The target was a carrier domain-containing protein from Actinomycetes.

Target sequence: MRDITGVYGMNGAEQTAADVSGRLLDVLTEHLRGVPADVDWDTVALADLGLDSMAAIELVITIEDTFGVQFRDELLVRETFATFASLESAVREMARPQ

Starting binder sequence: SIPYRKLQRYARTNPAVREFVRFLVRDQEAVERRASDPDPYRQYREIARNLVHEAMGIVEANPGLSAEVKRLIEQALVEFLLQGRRVIAAAQ

Here is the predicted structure of the unmutated complex.
């Protein structure tokens, strides 16, 4: 959303796992509102945090805008949005050069 | 593709669906008109985000909508996203 480092940071084409994970976590907690601070992201089903089908469609748009990616058709499936890990994997896959 | 035939059938007797179809048509036309503008993917994402918010509002205001109608609305939103990308790509 805000590009506070538009000169150097986000545009380095560097592969930093922490950058994707941290940025995606920020997106999710802002998107879902009211996510408990102590949530276990390794195990929680995102649906239990309020991510229904329409919220997932909105999240797609936000992720595309934030990460500069486009979701592939095959990734627009329920499984992609089941957990933080599945969503993170999809974002990393779409962000790869190739 | 966007399931217009099924949505139009429900829209005949369901004002909430009729409202959604009206928004959907409006925004398809807007994406088409702006496909050749500067930064068309950003504009398309803004249009799509607004459409999703309007659809969410319709569903929240109408708790009696059947599961099939809700599923059609969700399907239409996904298809809108896919079609918009194709329209913009074709205009480049």
């Amino acid at each position: 959303m805000r590009d506070i480092t538009g000169v150097y940071g986000m545009n380095g084409a560097e592969q930093t796992a922490a950058d994707v994970s941290g940025r995606l976590l920020d997106v999710l907690t802002e998107h879902l509102r009211g996510v408990p601070a102590d949530v276990d992201w390794d195990t929680v089903a995102l649906a239990d945090l309020g991510l229904d089908s329409m919220a997932a469609i909105e999240l797609v748009i936000t992720i595309e805008d934030t990460f500069g990616v486009q979701f592939r058709d095959e990734l627009l499936v329920r499984e992609t949005f089941a957990t933080f890990a599945s969503l993170e994997s999809a974002v990393r896959e779409m962000a790869r050069p190739q | 593709s966007i399931p217009y035939r099924k949505l139009q059938r429900y829209a005949r007797t369901n004002p909430a669906v009729r409202e959604f179809v009206r928004f959907l048509v409006r925004d398809q036309e807007a994406v088409e008109r702006r496909a050749s503008d500067p930064d068309p993917y950003r504009q398309y994402r803004e249009i799509a985000r607004n459409l999703v918010h309007e659809a969410m509002g319709i569903v929240e205001a109408n708790p009696g909508l059947s599961a099939e109608v809700k599923r059609l609305i969700e399907q239409a939103l996904v298809e809108f996203l896919l079609q918009g990308r194709r329209v913009i790509a074709a205009a480049q």

Every structure and every effect on binding described here was computed by a predictive model, and none was measured.

For the first mutant, V52I with R85H, predicted binding grew stronger. On binder helix 3, V52 had touched target E58, and the longer isoleucine also reached I57. On helix 4, histidine gave up arginine's salt bridges to target E64 and D73, but hydrogen-bonded to E64, kept the bond to the F71 backbone, and rested against Q70 and F71. A closer fit may have outweighed the lost charge pairs, though either mutation could have been responsible. This mutant became the baseline.

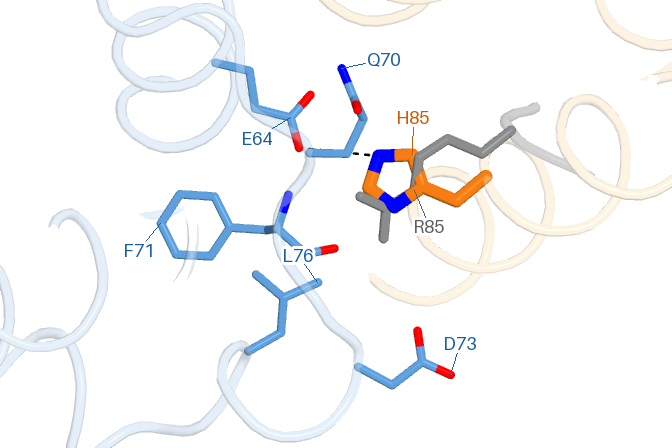
R85H beside target E64, Q70, F71, D73 and L76, with the old side chain gray, the new one orange and target residues blue. The close-ups each come from a single predicted structure, whose polar contacts are dashed; the text counts only contacts that most of the models share.

With V78K and Q83R introduced on helix 4, predicted affinity fell. Lysine still touched target I57, while binder position 83 had no steady contact before or after. Placing a charge against a hydrophobic side chain was a plausible cost. The baseline stayed.

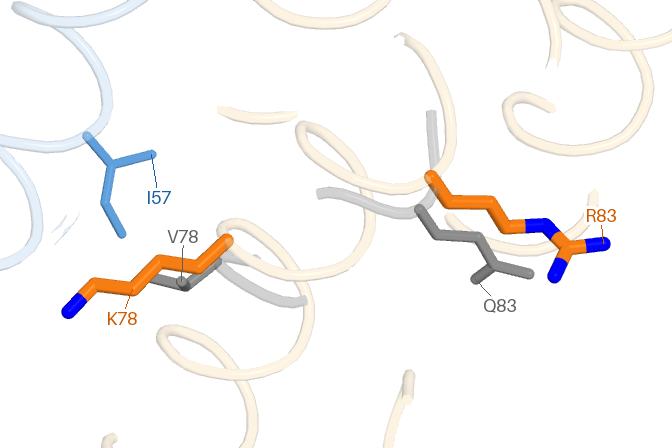
V78K and Q83R with target I57.

My read on R45L with A55E was a large predicted loss in affinity. Binder R45, on helix 3, had lain against target I61, E64 and D65, forming a salt bridge with D65 that leucine could not make. Binder A55 had only grazed target M54. The mutant could not be placed reliably on the target, so its new contacts were unknown.

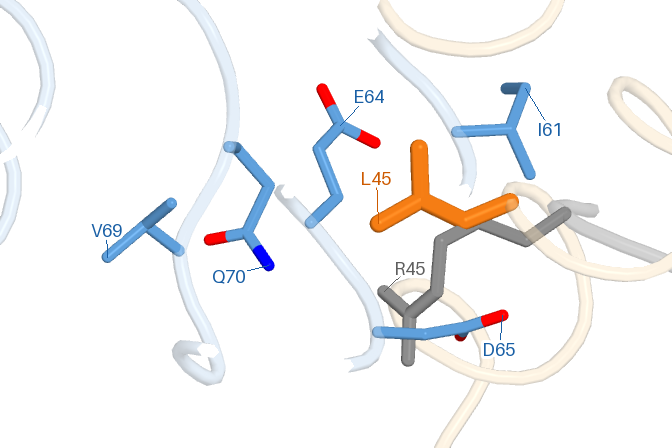
R45L overlaid on the baseline pose, with target I61, E64, D65 and Q70.

R45V with E74L sent predicted binding sharply down. Valine again removed the charge facing target D65, and leucine replaced a helix 4 glutamate that had met target S53 and M54. No dependable bound arrangement emerged, and both mutations were dropped.

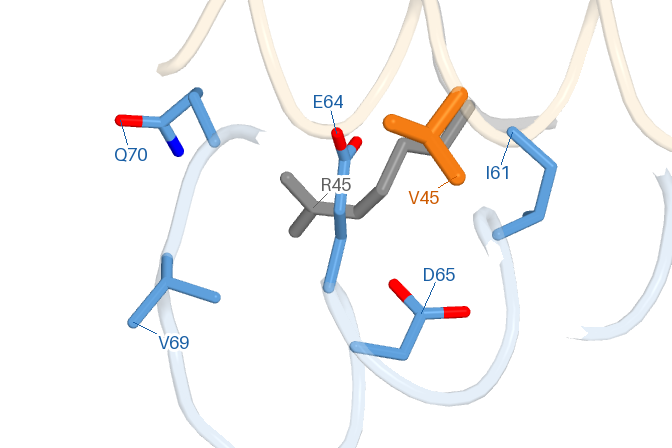
R45V overlaid on the baseline pose, with target I61, E64, D65 and Q70.

For R49Y with V78F, computed binding weakened greatly. Binder R49, on helix 3, had touched target I61 and bonded to T62 and D65, but tyrosine kept only I61. Phenylalanine still met target I57, while binder E74 lost M54 and binder H85 lost F71. The rings may have been too bulky to let the helices settle.

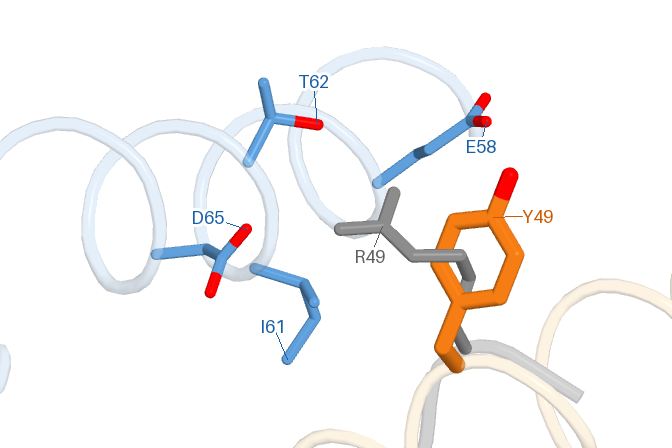
R49Y with target E58, I61, T62 and D65.

With E74D and L81Y in place, modelled affinity fell steeply. The shorter aspartate only skimmed target S53, M54 and I57. Tyrosine kept leucine's contacts with target V60 and I61, reached L76 and hydrogen-bonded to E64, yet binder H85 lost its hold on F71. New contacts at one position were no guarantee of a better interface overall.

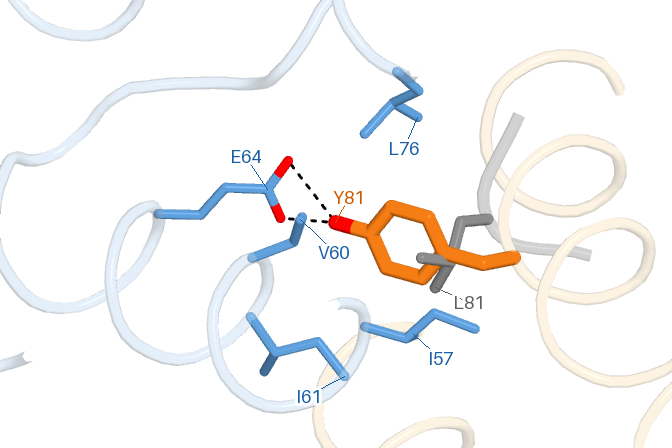
L81Y with target I57, V60, I61, E64 and L76.

Y41H with L77D read as a major loss of predicted affinity. Binder Y41, on helix 3, had leaned on target Q70, and L77, on helix 4, had covered M54 and I57. Burying aspartate against those hydrophobic residues would presumably be costly, but the modelled complex was too uncertain to show the new contacts.

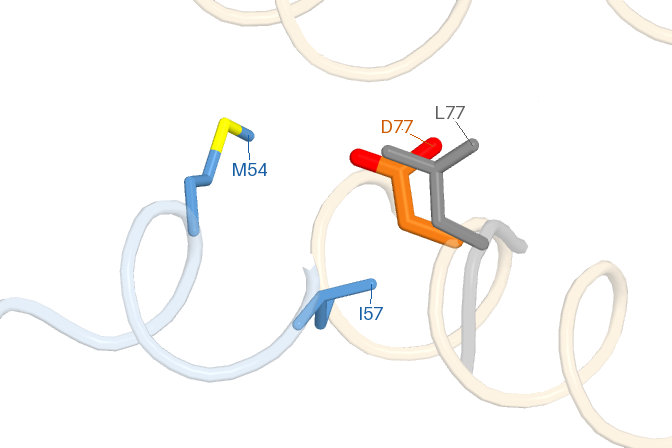
L77D with target M54 and I57.

R45G with L82I brought predicted binding down. Glycine left only a faint contact with target I61 and no salt bridge to D65. On helix 4, isoleucine touched target D73 and L76, as leucine had. Binder R49 and H53 gained contacts with target E58, apparently too little compensation, and the baseline stood.

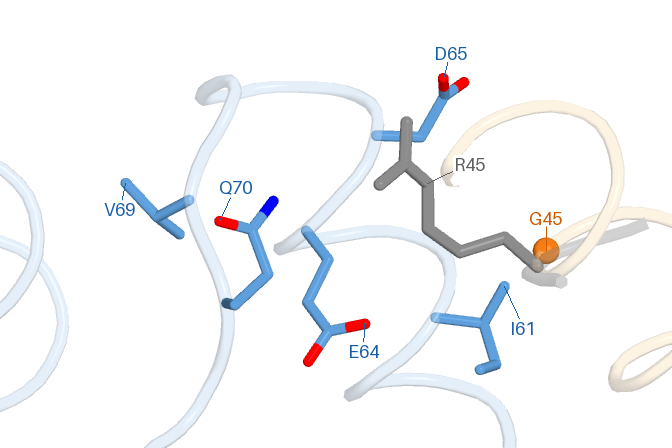
R45G with target I61, E64, D65 and Q70.

For Y41Q with E74L, expected binding strength dropped considerably. The mutations removed the ring beside target Q70 and the glutamate beside S53 and M54. As with the earlier mutant containing E74L, no trustworthy placement was found. That cast suspicion on leucine here, although it was never tried alone.

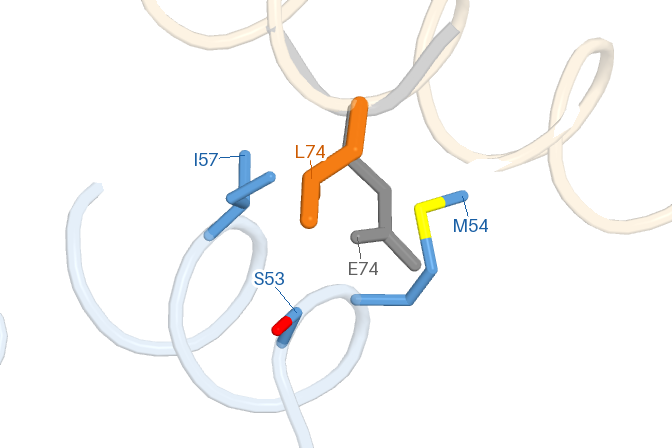
E74L overlaid on the baseline pose, with target S53, M54 and I57.

With L81I and R86Q introduced on helix 4, predicted affinity rose substantially. Isoleucine retained the contacts with target V60 and I61, whereas glutamine gave up arginine's salt bridge to D73 and found no steady partner. Meanwhile, binder E74 gained target I57 and binder V78 gained L76. The helix may have seated more snugly, though the credit could not be divided between the mutations. Both joined V52I and R85H in the new baseline.

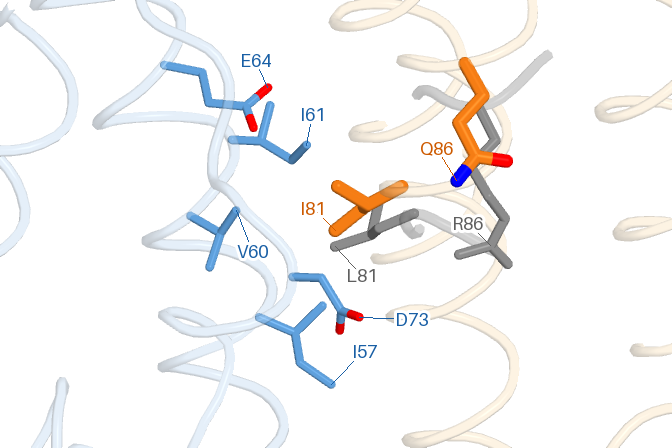
L81I and R86Q with target I57, V60, I61, E64 and D73.

I read A55L with L82E as a large predicted setback. Like alanine, leucine at 55 hardly reached target M54. Glutamate at 82 still touched target D73 and L76, but put a negative charge close to that of D73, a likely source of repulsion. Binder M56 also lost contact with target E58.

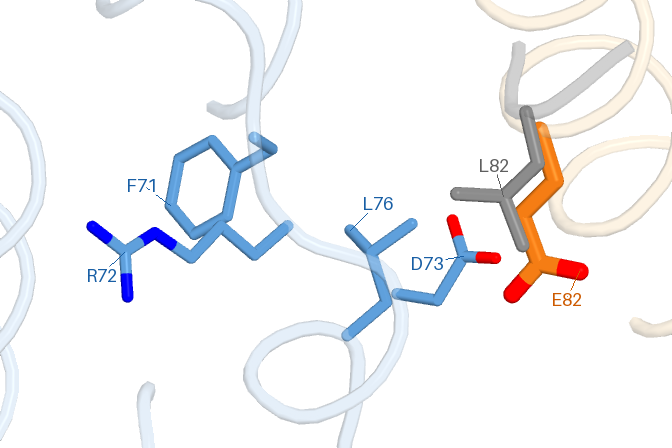
L82E with target F71, R72, D73 and L76.

I52M with L82V lowered computed binding markedly. Methionine added target I61 to I57 and E58, while the shorter valine kept L76 but lost D73. Binder R45 and R49 gained salt bridges to target E64 and D65, but binder A48 lost I61, and binder H53 and M56 both lost E58. Added charge pairs seemingly did not make up for the disturbed fit along helix 3.

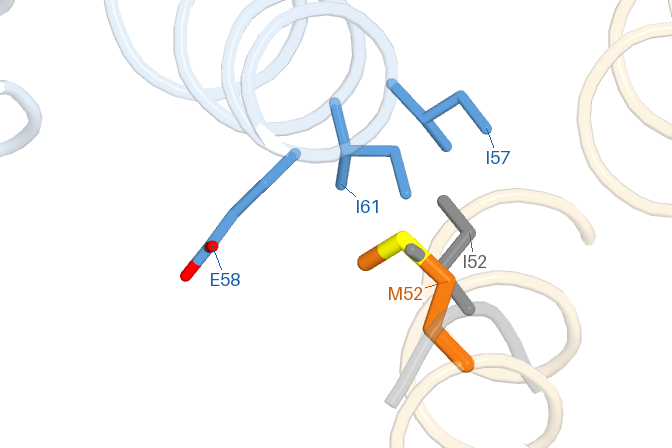
I52M with target I57, E58 and I61.

For R49Q with I52W, predicted binding weakened. Glutamine stayed against target I61 but hydrogen-bonded to E58 instead of T62. Tryptophan kept target I57 and E58 and reached M54, bonding to its backbone. However, binder R45 lost I61, and binder H53 and M56 again lost E58. Both enlargements of I52 thus accompanied lost contacts nearby, which suggested limited room.

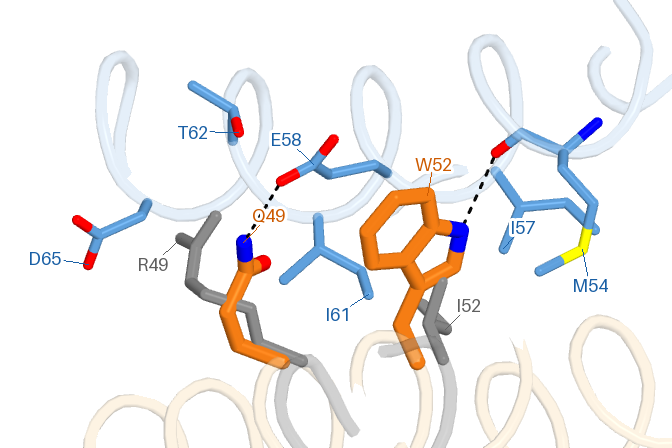
I52W and R49Q with target M54, I57, E58, I61, T62 and D65.

With R49G and L82G introduced, modelled affinity fell heavily. Without side chains, these positions only brushed target I61 and D73, and the T62 hydrogen bond and the L76 contact disappeared. Binder E74 also lost S53 and M54, and binder I81 lost V60. Glycine tends to destabilize helices, which may have added to the cost.

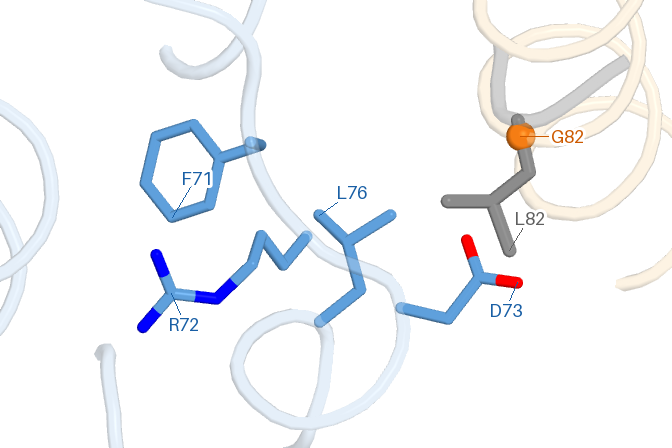
L82G with target F71, R72, D73 and L76.

Y41E with R49Q came out as a large drop in predicted affinity. Glutamate scarcely met target Q70, where tyrosine had rested, and brought negative charge toward an acidic surface. Glutamine kept target I61 without the T62 hydrogen bond, and binder I81 lost V60. The baseline was retained.

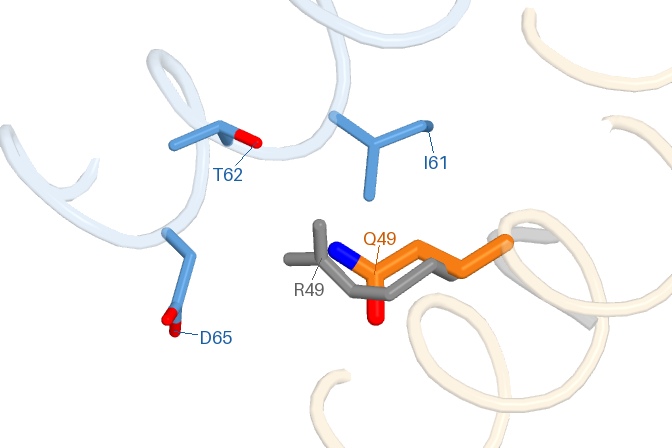
R49Q with target I61, T62 and D65.

V78M with H85Y took predicted binding far down. Methionine touched target I57 and L76, as valine had. Tyrosine kept the E64 hydrogen bond and the Q70 contact, but lost both the contact with F71 and the bond to its backbone, perhaps because the longer side chain fitted this loop poorly. Binder R49 gained a salt bridge to D65, but binder R45, M56 and I81 lost I61, E58 and V60, respectively.

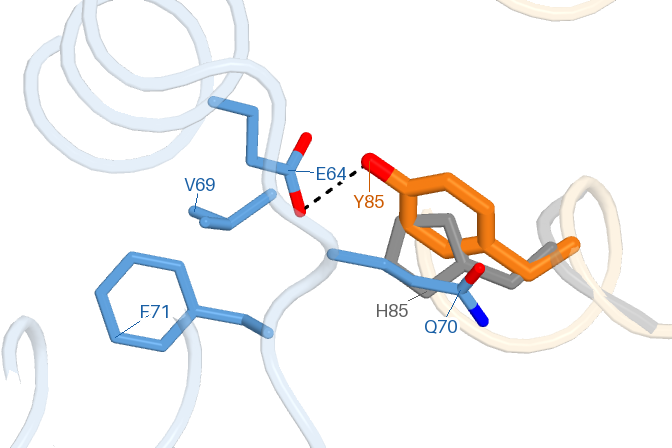
H85Y with target E64, V69, Q70 and F71.

The best design therefore carried V52I, L81I, R85H and R86Q. It was predicted to bind far better than the start, with a confidently modelled interface.

Final binder sequence: SIPYRKLQRYARTNPAVREFVRFLVRDQEAVERRASDPDPYRQYREIARNLIHEAMGIVEANPGLSAEVKRLIEQALVEFILQGHQVIAAAQ

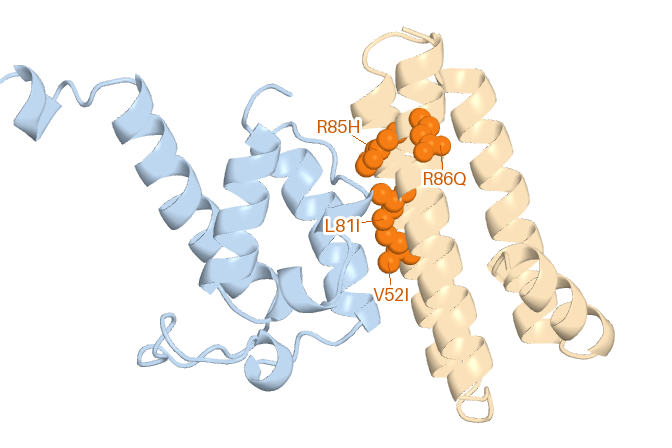
The final complex, with the target pale blue, the binder pale orange and side chains that differ from the start as orange spheres.

Because mutations came in pairs, preferences at single positions remained inferences. The predictions favored a hydrophobic center of modest side chains, with binder A48, I52, M56, L77, V78, I81 and L82 covering target M54, I57, V60, I61 and L76. Around it, they favored long, positive R45 and R49 near target D65 and T62, H53 bonding to E58, and the full reach of E74 beside S53 and M54. At the target's loop, they favored aromatic Y41 against Q70 and compact H85 linking E64 to the F71 backbone, while position 86 needed no salt bridge. They disfavored charges at 77, 78 and 82, larger side chains at 52, 78 and 81, smaller ones at 82, tyrosine at 85, and replacing either arginine at 45 or 49.